Tuning a nanobody against a manganese transport regulator

The target is the manganese transport regulator from Bacillota: MLNRAEQDYIKVIIVLEDKNTEEYLSNKELVKKFGHTPQTVNETIKKLVNKDLVEYVPYKGCKLTKEGREIGTRLIRIHRIWEYFLYEKLGYTWEQVHEEAEKLEHVTSFLLEERLYEYLGRPEQCPHGSYIPKLNDSSGTN

The starting nanobody, numbered sequentially along its chain: DVQLQESGGGLVQAGGSLRLSCAASGSISRFQLMGWWRQAPGKEREFVARIDKGGGTKLADSVKGRFTISIDSAENTLALQMNRLKPEDTAVYYCFASSLSGYWGQGTQVTVSS

Folding the sequences together gives this model.
Amino acid sequence: MLNRAEQDYIKVIIVLEDKNTEEYLSNKELVKKFGHTPQTVNETIKKLVNKDLVEYVPYKGCKLTKEGREIGTRLIRIHRIWEYFLYEKLGYTWEQVHEEAEKLEHVTSFLLEERLYEYLGRPEQCPHGSYIPKLNDSSGTN
Amino acid sequence: DVQLQESGGGLVQAGGSLRLSCAASGSISRFQLMGWWRQAPGKEREFVARIDKGGGTKLADSVKGRFTISIDSAENTLALQMNRLKPEDTAVYYCFASSLSGYWGQGTQVTVSS
């Protein structure tokens, strides 16, 4: 079971991997991104390694496992589904959706995610234009 | 670090055409989708067109039949061909690209005079 902090780490790691061409992310990059102490970052990464969600190589850094990437991708998907709902159905502005979606992503069940996605008509993009990842791409193709 | 740079904007008479281009600092094949949004003065940024990695396209209803979105793989650019331009098309046009993160260009001004 992942707590909110562990989920936030996975989400940040997948985003940094997407932006970065290096195979591994240093803990320095994570310290900079989160503003946490090096000790806190190291402790969180160790927990994720013990759960087989992160691979860590001394002096190189970390990267997500296949399972870690699946969790991170789902978190991004849930976030963007909520942004779409809040914007399109509840009248939130472009600027207001992110903060609410950040809270909701951590408490959304698979059932709620599926039902909300279908209710919204399977949107392909969030209000900010970003693509909404698909869940059932186990081969990594899309 | 992804950078997007638009070009091709300018002043054109109603009924005229413009072609916008967007260059990316890395290979555009890494993106799941790319597209164009626009923002007129005093209005929210609005969707214009997108193209996904498989070549599927979508255009806003207001531009269907007049605008075409495409990728030039040889030039590593996204393009928007805009025909039969109307004064209502006047806006800053932004290139957008999405992987798990979203990236925006700086925008290029398109002005359509009567």

All structures and binding effects described here come from computer prediction, not from experiments.

Problem: The binder's Asp52, in CDR2, has no steady contact with the target. What comes of mutating Asp52 to Asn?

Solution: Predicted binding is stronger, and this design becomes the running best. Asn52 just grazes the target's Glu124, while the binder's Arg50 loses its hydrogen bond to the target's Gln125. Removing a negative charge near a glutamate may account for the gain.

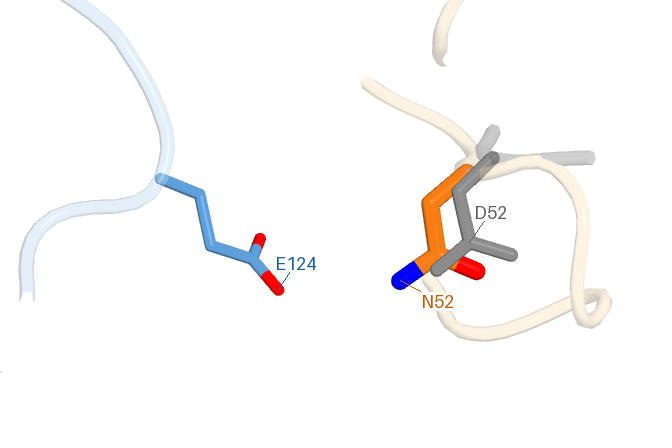
Asp52 to Asn beside the target's Glu124, with the old side chain gray, the new one orange and target residues blue. In every panel, a dashed line is a polar contact in that particular model; the text goes by what most predictions agree on, which may be fewer bonds.

Problem: Leu33 in CDR1 packs against the target's Gln125 and Tyr131, and Lys53 in CDR2 against its Asn142. How does the binder fare with Leu33 to Met and Lys53 to Arg?

Solution: It comes out behind in the prediction, so both are dropped. Met33 keeps the same partners, but Arg53 holds no steady contact. Either mutation could be responsible.

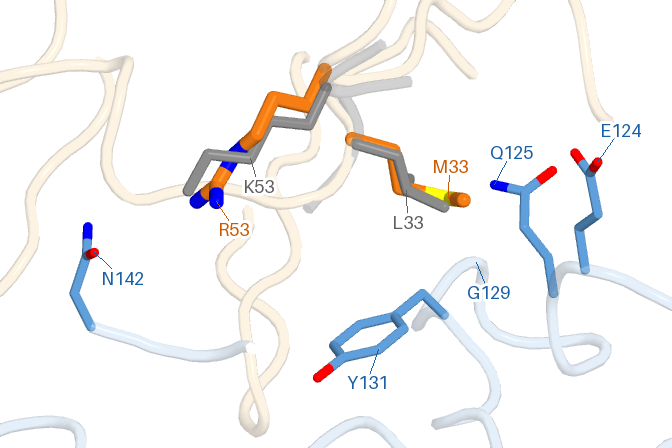
Leu33 to Met and Lys53 to Arg, with the target's Gln125, Tyr131 and Asn142.

Problem: Ser98 in CDR3 rests against the target's Ser130 and Tyr131, hydrogen bonding to the tyrosine's backbone. What does Ser98 to Met do?

Solution: Predicted binding is reduced. The nanobody docks differently, with Met98 against the target's Leu53. Methionine lacks serine's hydroxyl and is probably too large for the original spot.

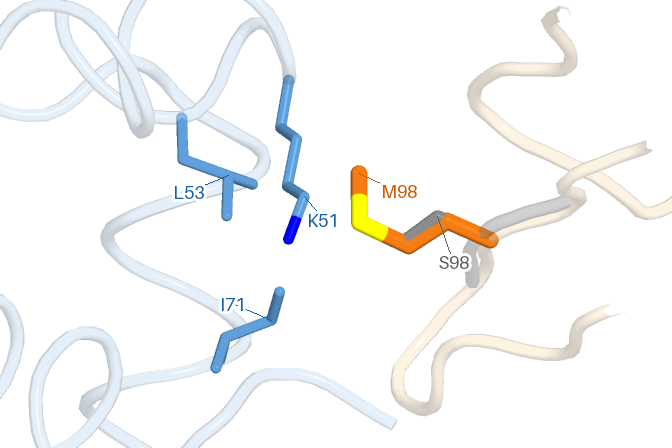
Ser98 to Met, with the old binder laid onto the new pose near the target's Lys51, Leu53 and Ile71.

Problem: Arg50 in CDR2 forms a salt bridge with the target's Glu124 and leans on its Gln125. What follows from Arg50 to Val?

Solution: The design is a far poorer predicted binder. Val50 only brushes Gln125, and the salt bridge is gone. A short hydrocarbon side chain seems to leave these polar residues without a partner.

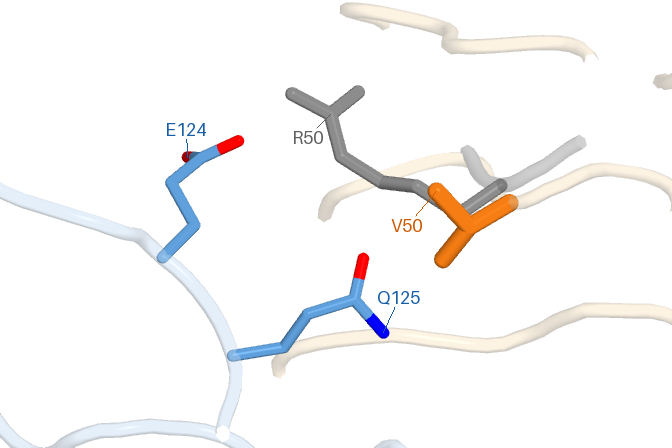
Arg50 to Val, with the target's Glu124 and Gln125.

Problem: The binder's Asn52 grazes the target's Glu124, and the backbone of Ser101 in CDR3 hydrogen bonds to the target's Asp18. What happens with Asn52 to Asp plus Ser101 to Ala?

Solution: Predicted binding is about the same, and the running best stands. Asp52 puts a like charge near Glu124, but the binder's Arg50 regains its hydrogen bond to the target's Gln125. Ala101 keeps the backbone bond, which needs no particular side chain. Since Asn52 alone was favored earlier, alanine may be offsetting its loss, though the contacts do not show how.

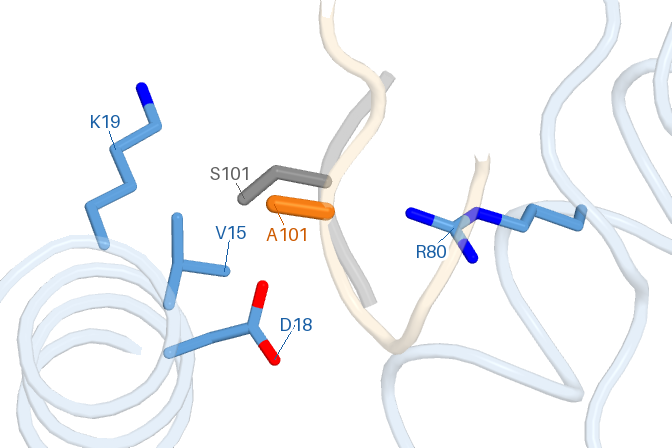
Ser101 to Ala, with the target's Val15, Asp18, Lys19 and Arg80.

Problem: The binder's Lys53 lies against Asn142, the target's last residue. What is the effect of Lys53 to Gly?

Solution: Predicted binding is weaker. Gly53 makes no steady contact, and the binder's framework residue Trp37 loses its packing against the target's Trp94. The lost contacts or a floppier CDR2 could explain this.

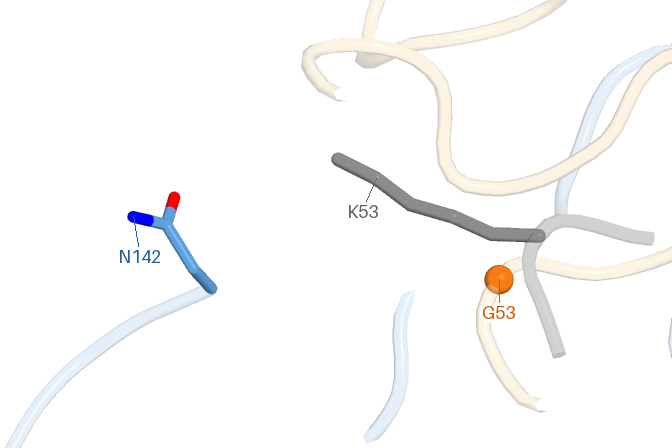
Lys53 to Gly, with the target's Asn142.

Problem: Arg30 in CDR1 makes a salt bridge with the target's Asp18 and hydrogen bonds to its backbone, while the binder's Leu33 packs against the target's Gln125 and Tyr131. Where do Arg30 to Pro and Leu33 to Ser lead?

Solution: The design falls far behind in the prediction. Pro30 has no steady contact, and Ser33 merely skims the target's Gly129 and Tyr131. Charge pairing and packing vanish together, so the blame cannot be divided.

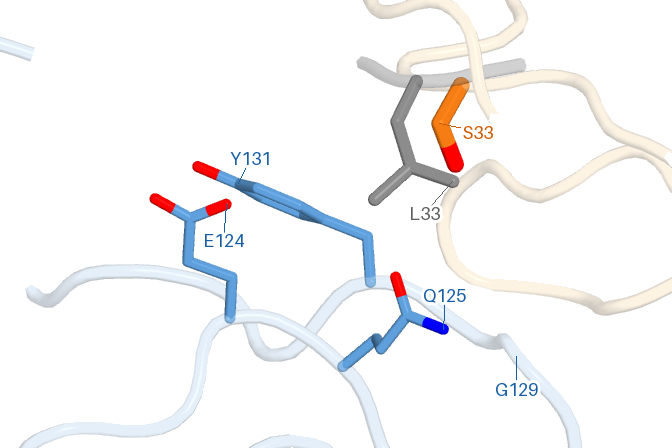
Leu33 to Ser, with the target's Gln125, Gly129 and Tyr131.

Problem: Leu100 in CDR3 nestles against the target's Ile14, Asp18 and Ile76, with a backbone hydrogen bond to its Arg80. How does Leu100 to Met compare?

Solution: Predicted binding is essentially unchanged, so leucine stays. Met100 trades Ile76 for the target's Pro133 and keeps the other contacts. This largely hydrophobic patch appears to accept either greasy side chain.

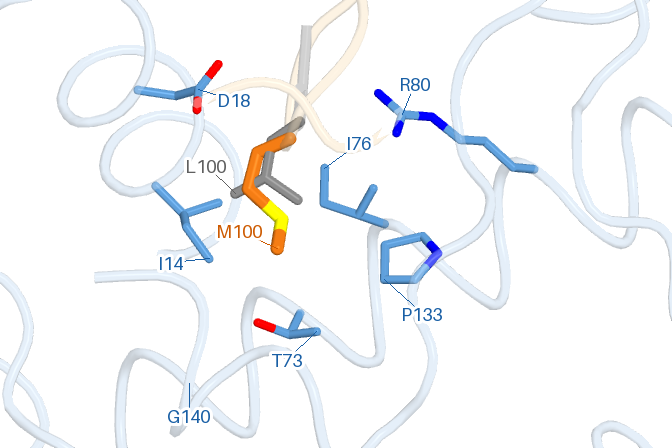
Leu100 to Met, with the target's Ile14, Asp18, Ile76, Arg80 and Pro133.

Problem: The binder's Arg50 pairs with the target's Glu124 and packs against its Gln125. What about Arg50 to His?

Solution: The prediction is about level, and arginine is retained. His50 hydrogen bonds to both residues and still packs against Gln125, while the binder's Ser101 gains contact with the target's Lys19. Set beside valine, this suggests the position needs a polar partner for the target, though not necessarily a salt bridge.

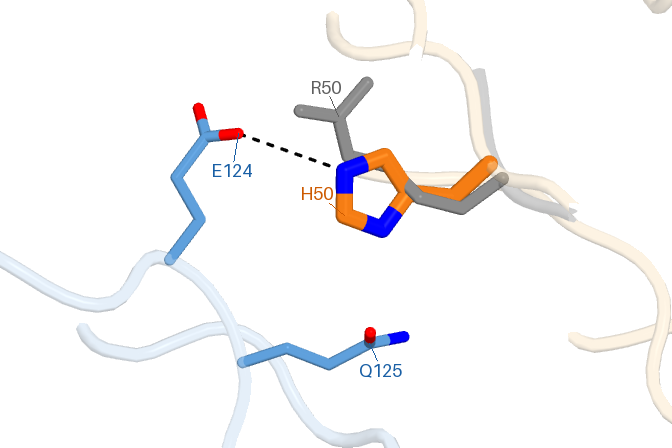
Arg50 to His, with the target's Glu124 and Gln125.

Problem: The binder's Arg30 engages both the charge and the backbone of the target's Asp18. What results from Arg30 to Tyr?

Solution: Predicted binding is much weaker, and no reliable pose emerges. Tyrosine can donate a hydrogen bond but has no positive charge, which Asp18 probably calls for.

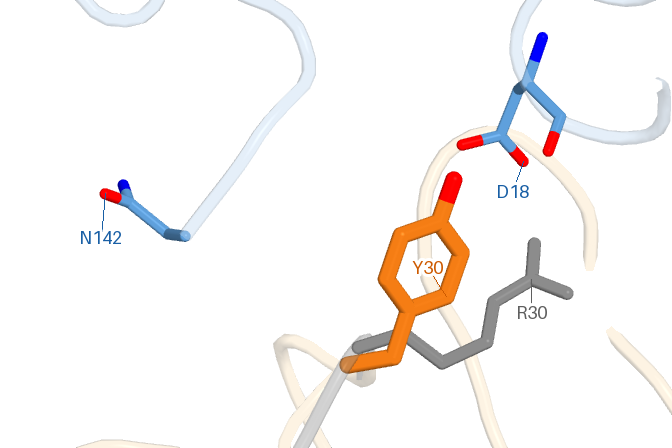
Arg30 to Tyr, laid onto the earlier design's pose, with the target's Asp18 and Asn142.

Problem: In CDR3, Phe96 lies on the target's Gly129 and Ser130, and Ser101 bonds through its backbone to the target's Asp18. How do Phe96 to Leu and Ser101 to Asn perform together?

Solution: This design is a better predicted binder, and both mutations enter the running best. Leu96 touches only Gly129, while Asn101 keeps the backbone bond and also packs against Asp18. That added packing may help, but neither mutation is tested alone.

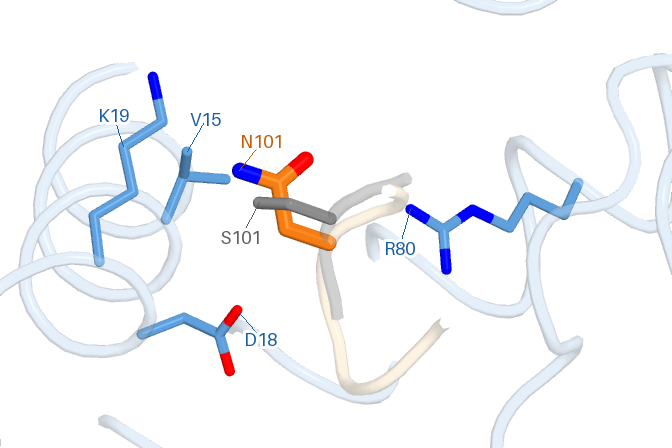
Ser101 to Asn, with the target's Val15, Asp18, Lys19 and Arg80.

Problem: Thr57 in CDR2 makes no steady contact with the target. What does Thr57 to Val bring?

Solution: Predicted binding hardly moves, and threonine remains. Val57 also stays clear of the target, so this swap between similar shapes presumably goes unnoticed at the interface.

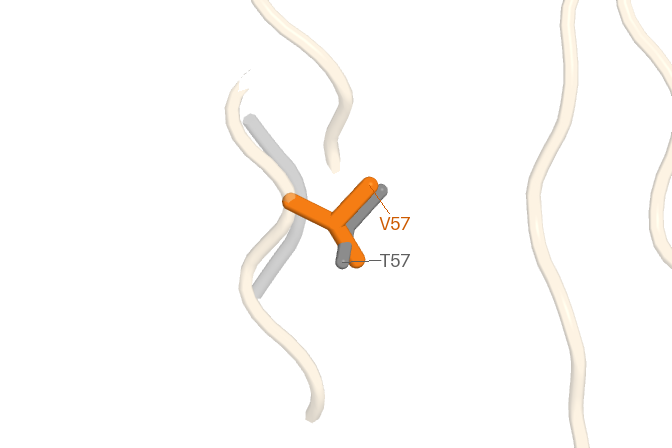
Thr57 to Val, with no target residue near enough to be drawn.

Problem: The binder's Ser98 sits against the target's Ser130 and Tyr131 and bonds to the latter's backbone. How does Ser98 to Ile turn out?

Solution: Predicted binding is sharply reduced, with no dependable pose. As with methionine, the likely trouble is extra bulk and a missing hydroxyl close to the target's backbone.

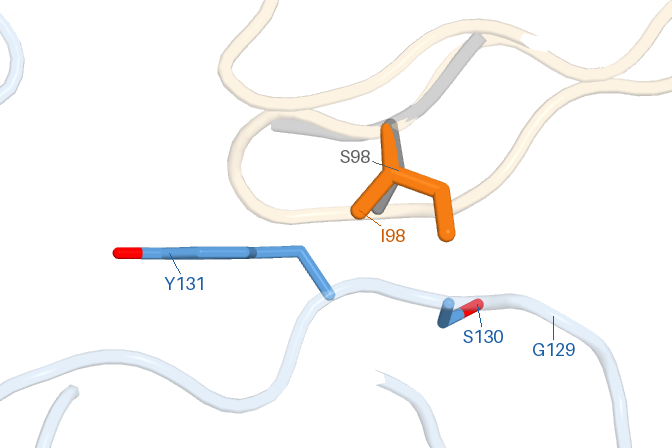
Ser98 to Ile, laid onto the earlier design's pose, with the target's Gly129, Ser130 and Tyr131.

Problem: The binder's Leu100 now packs against the target's Ile14, Ile76 and Pro133, its backbone bonded to the target's Arg80. What changes with Leu100 to Phe?

Solution: The two are about even in the prediction, so leucine is kept. Phe100 preserves those contacts and also reaches the target's Asp18 and Thr73. The patch seems to have room for a ring without rewarding it.

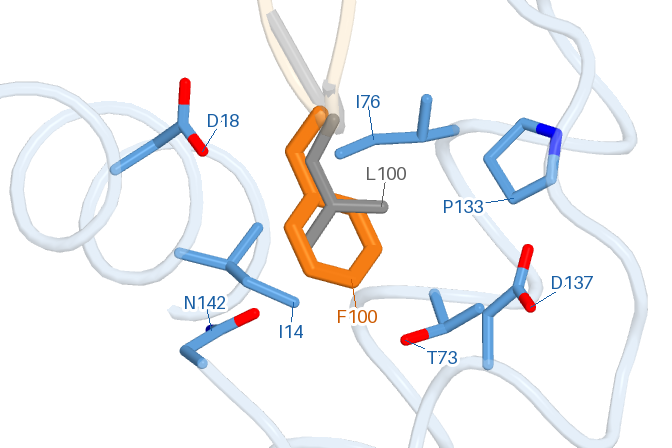
Leu100 to Phe, with the target's Ile14, Asp18, Thr73, Ile76 and Pro133.

Problem: Gly102 in CDR3 makes only glancing contact with the target's Ser130. What is the outcome of Gly102 to Asp?

Solution: Predicted binding is improved, making this the running best. Asp102 packs against Ser130 and hydrogen bonds to it, a plausible source of the gain, since a carboxylate is a good partner for a hydroxyl. Other contacts adjust too. The binder's Asn52 packs against the target's Glu124, and the binder's Ser99 swaps its bond to the target's Asp18 for a backbone bond to its Arg80. The binder's Asn101 now bonds to Asp18 through its side chain instead of its backbone.

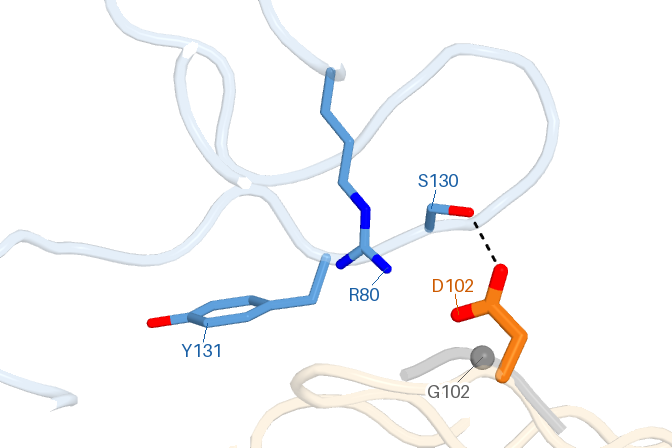
Gly102 to Asp, with the target's Arg80, Ser130 and Tyr131.

Problem: Gln32 in CDR1 packs against the target's Tyr131. What happens on mutating Gln32 to Glu?

Solution: The design is a much poorer predicted binder and finds no trustworthy pose. The shape is nearly identical, so the charge is the likely cause, perhaps through repulsion from the target's nearby Asp137.

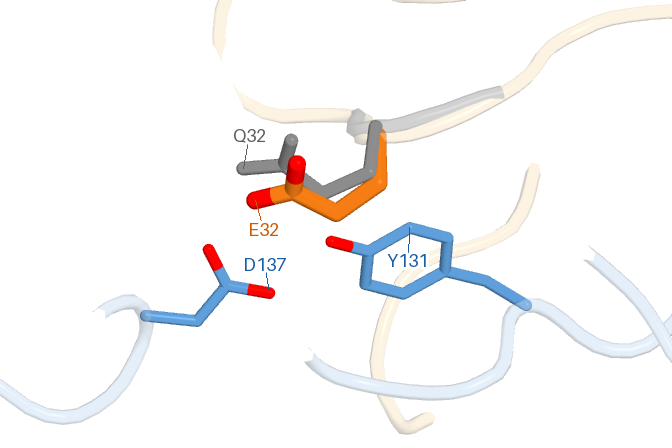
Gln32 to Glu, laid onto the earlier design's pose, with the target's Tyr131 and Asp137.

Problem: The binder's Arg30 still holds the target's Asp18 by salt bridge and hydrogen bond. How does Arg30 to Phe fare?

Solution: It comes out far behind in the prediction, without a settled pose. Phenylalanine can make neither interaction, which fits the tyrosine result.

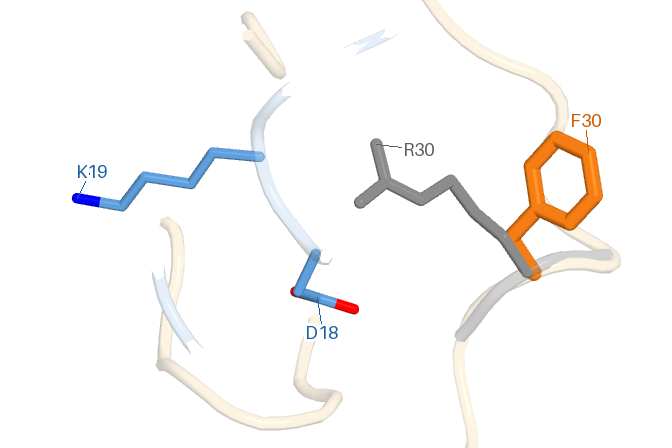
Arg30 to Phe, laid onto the earlier design's pose, with the target's Asp18 and Lys19.

Problem: The binder's Ser98 bonds to the backbone of the target's Tyr131, and the binder's Leu100 contacts the target's Ile14, Asp18, Ile76 and Arg80. What do Ser98 to Ile and Leu100 to Arg do together?

Solution: Predicted binding is far weaker, and the pose is uncertain. A charge may suit the hydrophobic patch poorly, but Ile98 alone already caused a large predicted loss, so Arg100 cannot be judged.

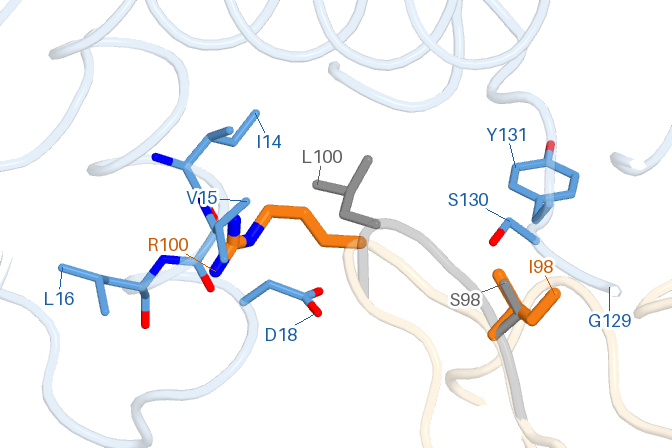
Ser98 to Ile and Leu100 to Arg, laid onto the earlier design's pose, with the target's Ile14, Asp18, Ser130 and Tyr131.

The best design overall carries Asp52 to Asn, Phe96 to Leu, Ser101 to Asn and Gly102 to Asp. It is a far better predicted binder than the starting nanobody, with moderate confidence in the modelled interface. Its sequence is: DVQLQESGGGLVQAGGSLRLSCAASGSISRFQLMGWWRQAPGKEREFVARINKGGGTKLADSVKGRFTISIDSAENTLALQMNRLKPEDTAVYYCLASSLNDYWGQGTQVTVSS

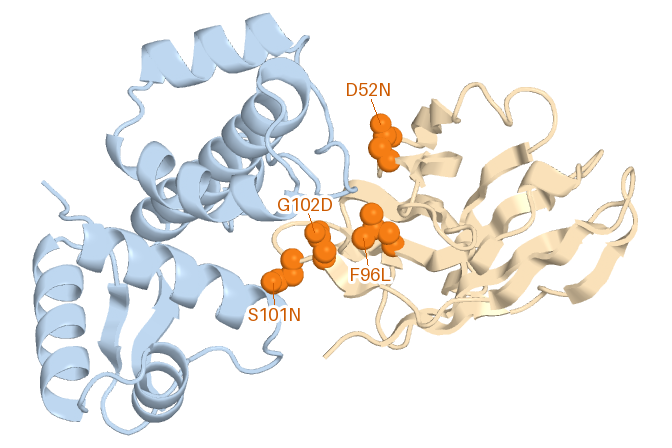
The final complex, with the target pale blue, the binder pale orange and the mutated side chains as orange spheres.

On the target's helices, the predictions favor a positively charged Arg30 from the binder facing Asp18, and a hydrophobic residue at binder position 100 against Ile14 and Ile76, where Leu, Met and Phe do about equally well. The binder's Asn101, gained together with Leu96, adds contacts with the target's Val15, Asp18 and Lys19.

Along the target's loop from Glu124 to Tyr131, they favor Arg or His at binder position 50 and neutral Asn at 52 beside Glu124, Asp at 102 for Ser130, and a small Ser at 98 for the backbone of Tyr131. The binder's Gln32, Leu33 and Lys53 are best kept, though Leu33 is never changed alone. The predictions argue against aromatic rings at binder position 30, a negative charge at 32, valine at 50, glycine at 53 and bulky hydrophobic side chains at 98.